The starting design, a 78-residue minibinder, had no well-defined position on its target, a UspA domain-containing protein from Pseudomonadota. All structures and binding outcomes here were computed, and none was tested experimentally.

Target sequence: MSKLILVPVDGSEHSQKAIEFAADWAKTHDGKLHLLHVPEPMTGDEVLVMGGASLTLHATREELEEAGNAILAAAVDVAKSTGQEHVETSLVIGDPAHKIVAKADELNADMIVLGTRGLGEWKSLMLGSVSHKVMQLAHCSCVTVR

Starting binder sequence: MTAEEKLDLVLASPENRRALSRLFARHFGPYLAALQGPAFRGFDPEDPDALEKYAAASPRSAEGYRWFKRVVRRKLAQ

Each variant was made from the current lead, initially the starting design, and compared with it. All mutations were in the binder.

The R22L/R41Q variant was predicted to be a worse binder than the current lead. It removed positive charges from helix 2 and a loop, but neither design docked reliably, so no contact explained the decline.

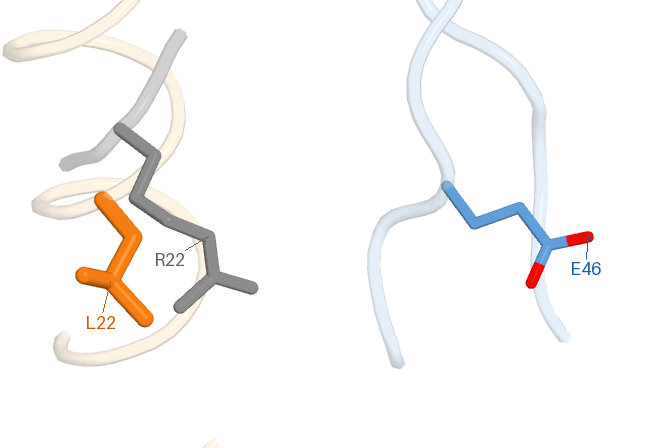
R22L near target E46, with the old side chain gray, the new one orange and target residues blue. Throughout, dashed lines are the polar contacts of just the one model drawn; the text follows the consensus of the predictions, so the two can differ.

N16Q was evaluated next, and the prediction was unfavorable. Lengthening this helix 2 amide by a methylene left the binding mode unresolved, with no contacts to interpret.

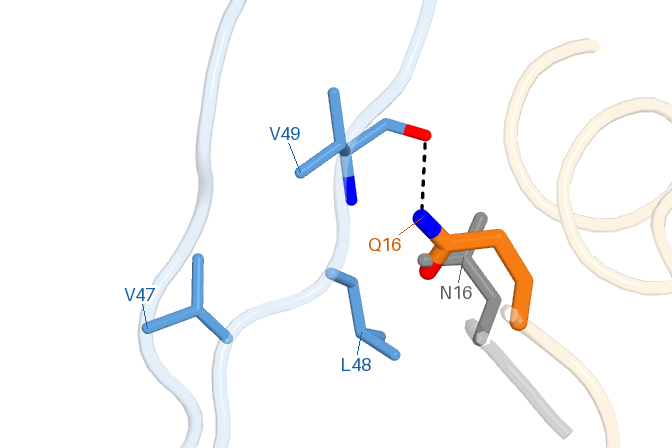
N16Q beside target V47, L48 and V49.

With Y31L/A33R, predicted affinity was much higher, and this variant became the current lead. Helix 2 now had a defined placement. Binder L31 packed against A67 and I71 on a target helix, a nonpolar patch that plausibly suited leucine. Binder R33 formed a salt bridge and a backbone hydrogen bond with target D10 and lay against target S12. The share of each mutation was not resolved.

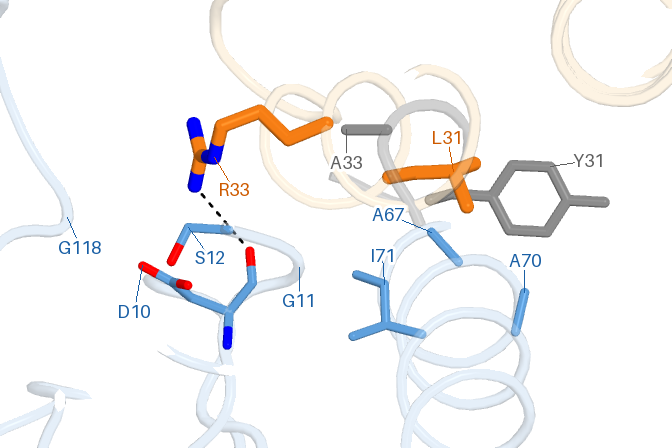
Y31L and A33R with target D10, S12, A67 and I71.

A19I/L20F sharply reduced modelled target engagement. In the current lead, binder A19 had grazed the target strand at E46, V47 and L48, while binder L20 rested on target L48. With both enlarged, no reliable pose remained, possibly because helix 2 had little room against this strand.

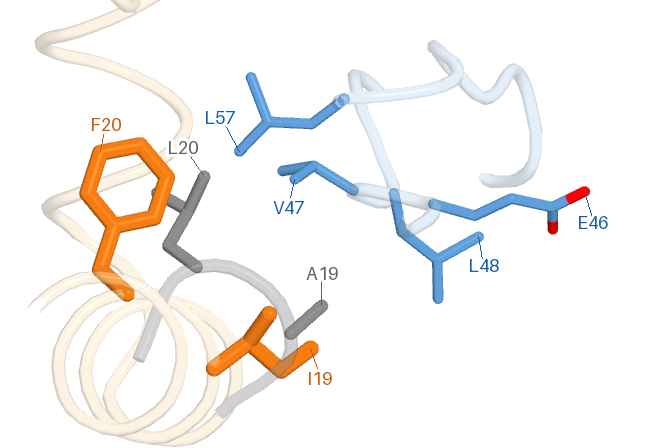
A19I and L20F near target E46, V47, L48 and L57.

A19Y/R26K likely made the binder much looser. Tyrosine added bulk where alanine had skimmed the strand, and lysine replaced the helix 2 arginine that had paired with target E46. The complex became uncertain although the charge was conserved. Crowding, the shorter reach of lysine, or both could have been responsible.

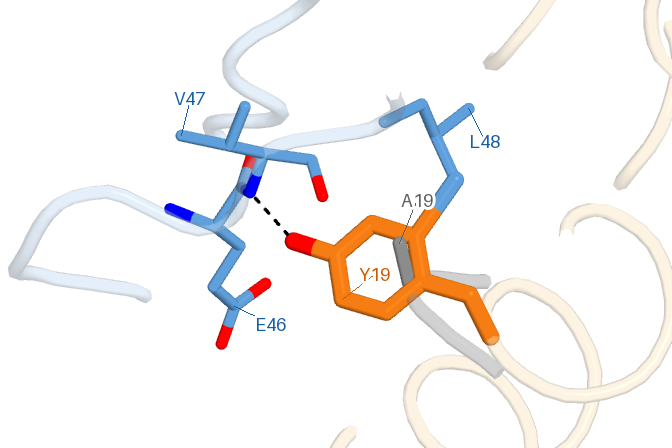
A19Y alongside target E46, V47 and L48.

The L23A/R33G variant was computed to bind far worse than the current lead. Binder L23 had packed against target E46, L57 and H58, whereas alanine reached only E46. Glycine gave up the bonds to target D10 and may also have weakened helix 2. Binder F28 lost target L64 and A67, and new packing by binder Q36 and L76 apparently did not compensate.

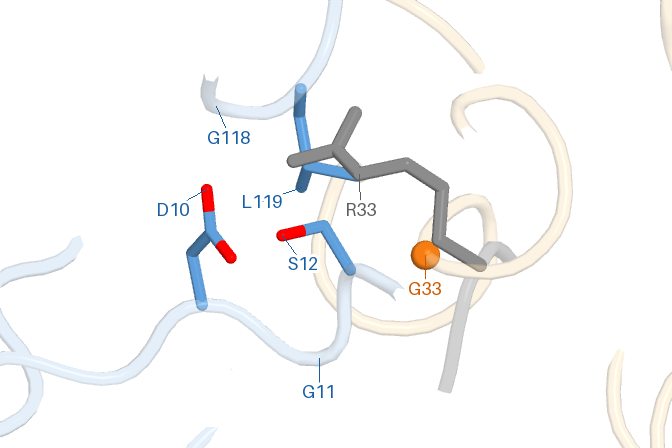
R33G near target D10, G11, S12 and L119.

For N16L, the prediction was strongly unfavorable. Binder N16 had packed on target L48 and hydrogen-bonded to the backbone of target V49, and with leucine the design no longer docked convincingly. Leucine is similar in size but cannot make that bond. Together with the earlier glutamine result, this suggested that both the amide and its length mattered.

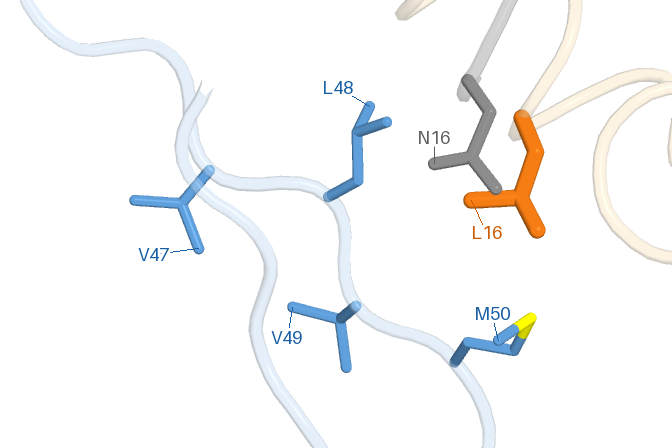
N16L beside target V47, L48, V49 and M50.

L9P/L23V gave much lower predicted affinity. Binder position 9 made no lasting target contact before or after, although proline could have distorted helix 1. The shorter V23 kept only target L57, while binder R26 lost its salt bridge to target E46 and binder H27 lost target T43. Underfilling at position 23 was plausible but could not be separated from the effect of proline.

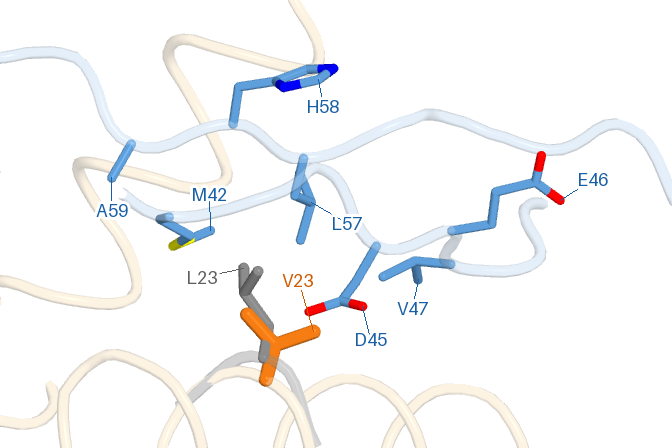
L23V with target E46, L57, H58 and A59.

H27S/P30D improved modelled engagement, and both mutations were carried into the current lead. In helix 2, H27 had packed on target M42, T43 and A59 and hydrogen-bonded to the backbone of T43 and G44; serine only brushed target A59 and L64. Binder D30 kept the proline's contact with target H37. Binder R26 gained packing on target E46, but R33 lost its salt bridge to target D10 and A34 its backbone bond to target G11. These contacts, mostly losses, did not explain the gain.

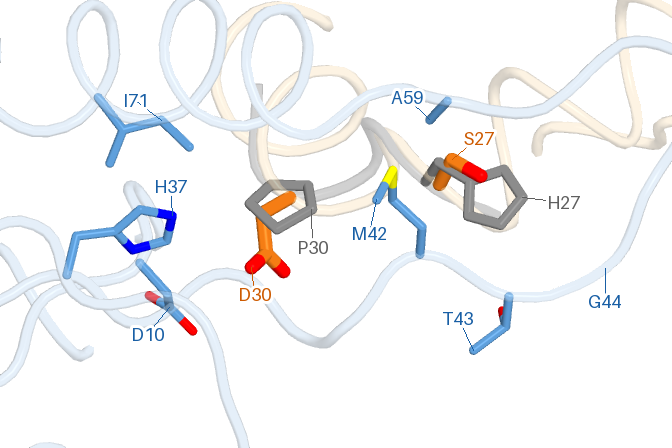
H27S and P30D near target D10, H37, M42, T43 and A59.

L20F/W67F was expected to loosen binding considerably. Binder F20 reached target L55 as well as L48. In helix 4, binder W67 had hydrogen-bonded to target E66 and packed on E66 and A67; phenylalanine, which lacks the indole NH, only packed on target E63 and A67. The pose shifted, separating binder L23 from target H58 and binder F28 from target E63. Either the added bulk or the missing bond could have caused this.

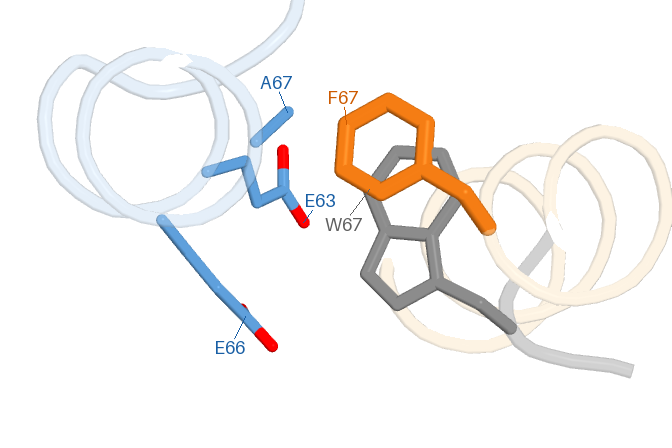
W67F with target E63, E66 and A67.

The L23R variant was a far worse binder in the prediction. Arginine hydrogen-bonded to the backbone of target G44 and packed on L57 and A59, but gave up the leucine's packing on E46 and H58. Binder F28 also lost target A59. The site appeared to need nonpolar bulk, which a flexible, charged side chain supplied poorly.

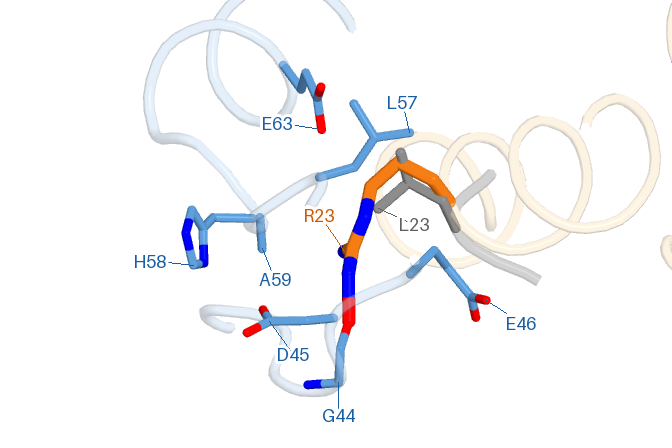
L23R among target G44, E46, L57, H58 and A59.

L23F was predicted to be favorable and became the current lead. Phenylalanine retained the packing on target E46, L57 and H58 and extended it to M42 and A59. The broad ring probably filled this site more completely, outweighing the packing lost between binder R26 and target E46 and between binder K75 and target L57.

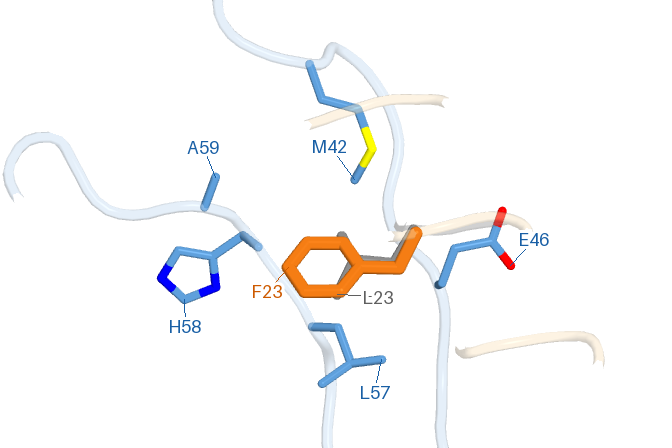
L23F among target M42, E46, L57, H58 and A59.

Computed affinity was much lower for F23I/R26H. Binder I23 reached only target E46 and L57. Binder H26 stayed against target M42 but lost the arginine's salt bridge to E46 and its hydrogen bond to the T43 backbone, as expected of a shorter, mostly neutral side chain. Both sets of losses may have contributed.

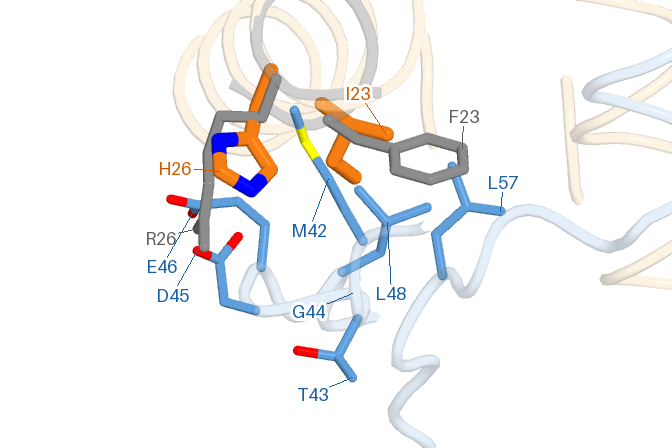
F23I and R26H with target M42, T43, E46 and L57.

R22L/F23I greatly reduced predicted engagement. Binder R22 had packed against target E46 and formed a salt bridge with it, which leucine cannot do. With the neighboring aromatic ring also gone, no dependable pose emerged. The preceding variant had docked despite carrying I23, which suggested a role for R22 without isolating it.

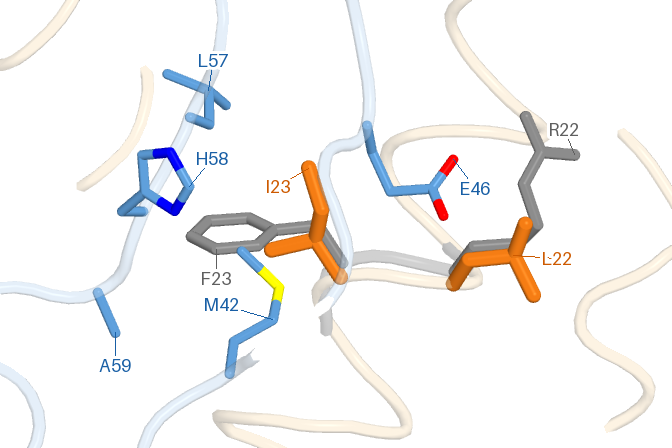
R22L and F23I near target M42, E46, L57, H58 and A59.

D30P likely made binding neither tighter nor looser, and D30 was retained. Both residues packed on target D10 and H37. Proline removed a negative charge from beside target D10, and binder R33 regained its salt bridge and backbone hydrogen bond there, with no net benefit. This implied that the D10 pairing was dispensable, and that the earlier H27S/P30D gain may have owed more to serine.

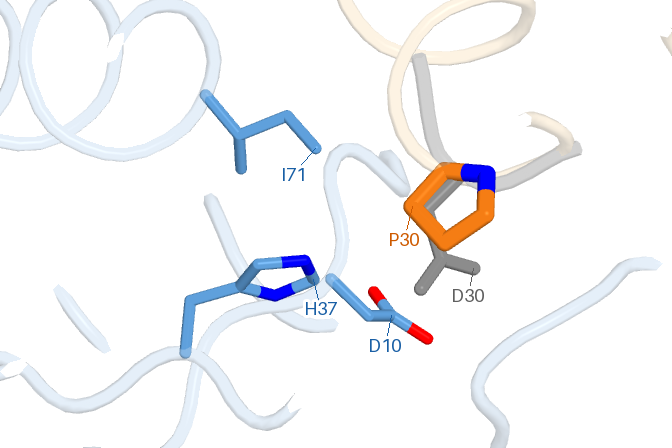
D30P beside target D10, H37 and I71.

The R60E variant was predicted to bind about as well as the current lead and was not adopted. In helix 4, arginine had only glanced off target A74, and glutamate made no persistent contact. The position was probably too peripheral for a charge reversal to matter.

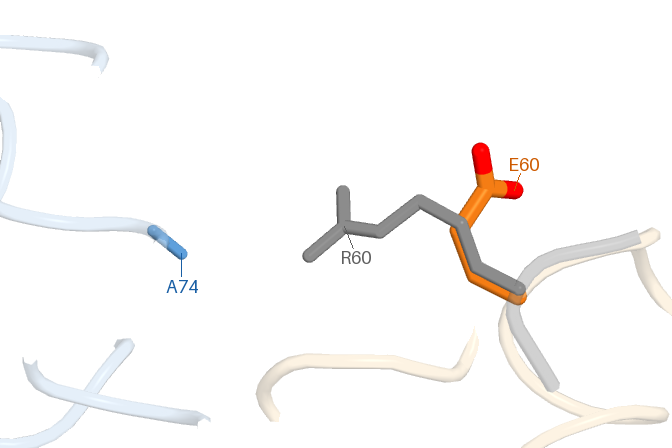
R60E near target A74.

For F28E, the computed effect on binding was strongly unfavorable. Binder F28, in helix 2, had covered target A59, E63, L64 and A67. Glutamate touched only E63, placing like charges together, and binder D30 lost contact with target D10 and H37. Lost hydrophobic burial and charge repulsion probably outweighed a new hydrogen bond from binder R26 to the target G44 backbone.

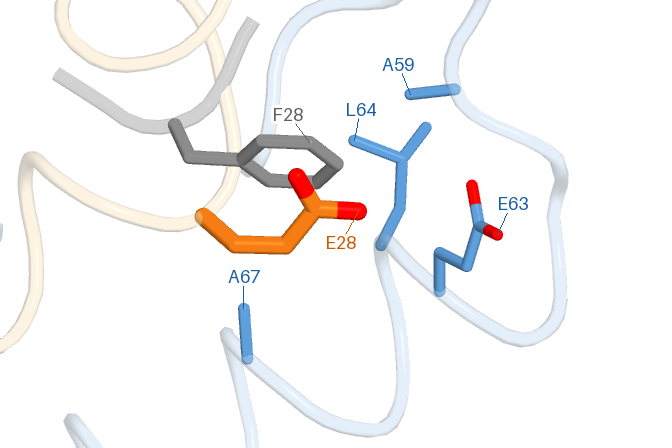
F28E with target A59, E63, L64 and A67.

F68M/V71I gave similar predicted affinity, and the current lead was kept. In helix 4, neither residue at position 68 engaged the target steadily, and isoleucine at 71 packed on target E63 as valine had. Binder R26 lost its bond to the target T43 backbone and binder W67 its packing on target E66, apparently at little net cost.

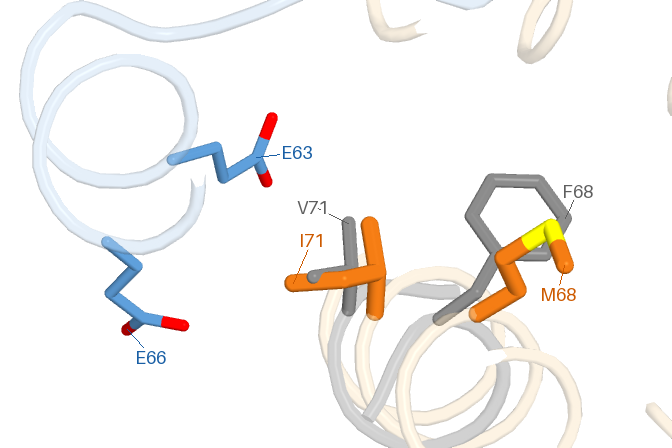
F68M and V71I with target E63 and E66.

The best design overall was the L23F variant, which also carried H27S, P30D, Y31L and A33R. It had a confidently modelled interface and was predicted to bind far better than the starting design.

Final binder sequence: MTAEEKLDLVLASPENRRALSRFFARSFGDLLRALQGPAFRGFDPEDPDALEKYAAASPRSAEGYRWFKRVVRRKLAQ

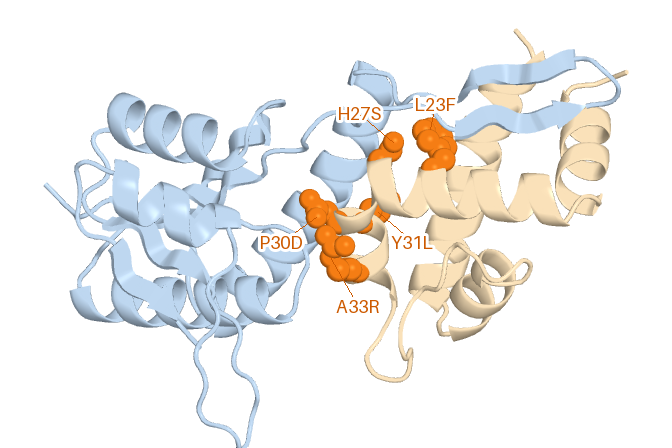
The final complex, with the target pale blue, the binder pale orange and side chains that differ from the start as orange spheres.

For this target, the predictions favored a hydrophobic core on binder helix 2: phenylalanine at 23 against target M42, E46 and L57 to A59, and phenylalanine at 28 against target A59, E63, L64 and A67. Binder N16 supplied a short amide for the target V49 backbone. These positions had support from single mutations. Paired mutations were consistent with leucine at 31 on target A67 and I71, arginines at 22 and 26 for target E46, tryptophan at 67 for target E66, and a small serine at 27. Binder V10, R74, K75 and L76 added untested contacts, the basic residues with target E66 and E63 and the nonpolar ones around target M50. Positions 30, 60, 68 and 71 tolerated the changes tried. The predictions disfavored charge at 23, an acid at 28 and replacement of N16 by glutamine or leucine, and, less directly, smaller side chains at 23, added bulk at 19 or 20 and loss of either arginine facing target E46.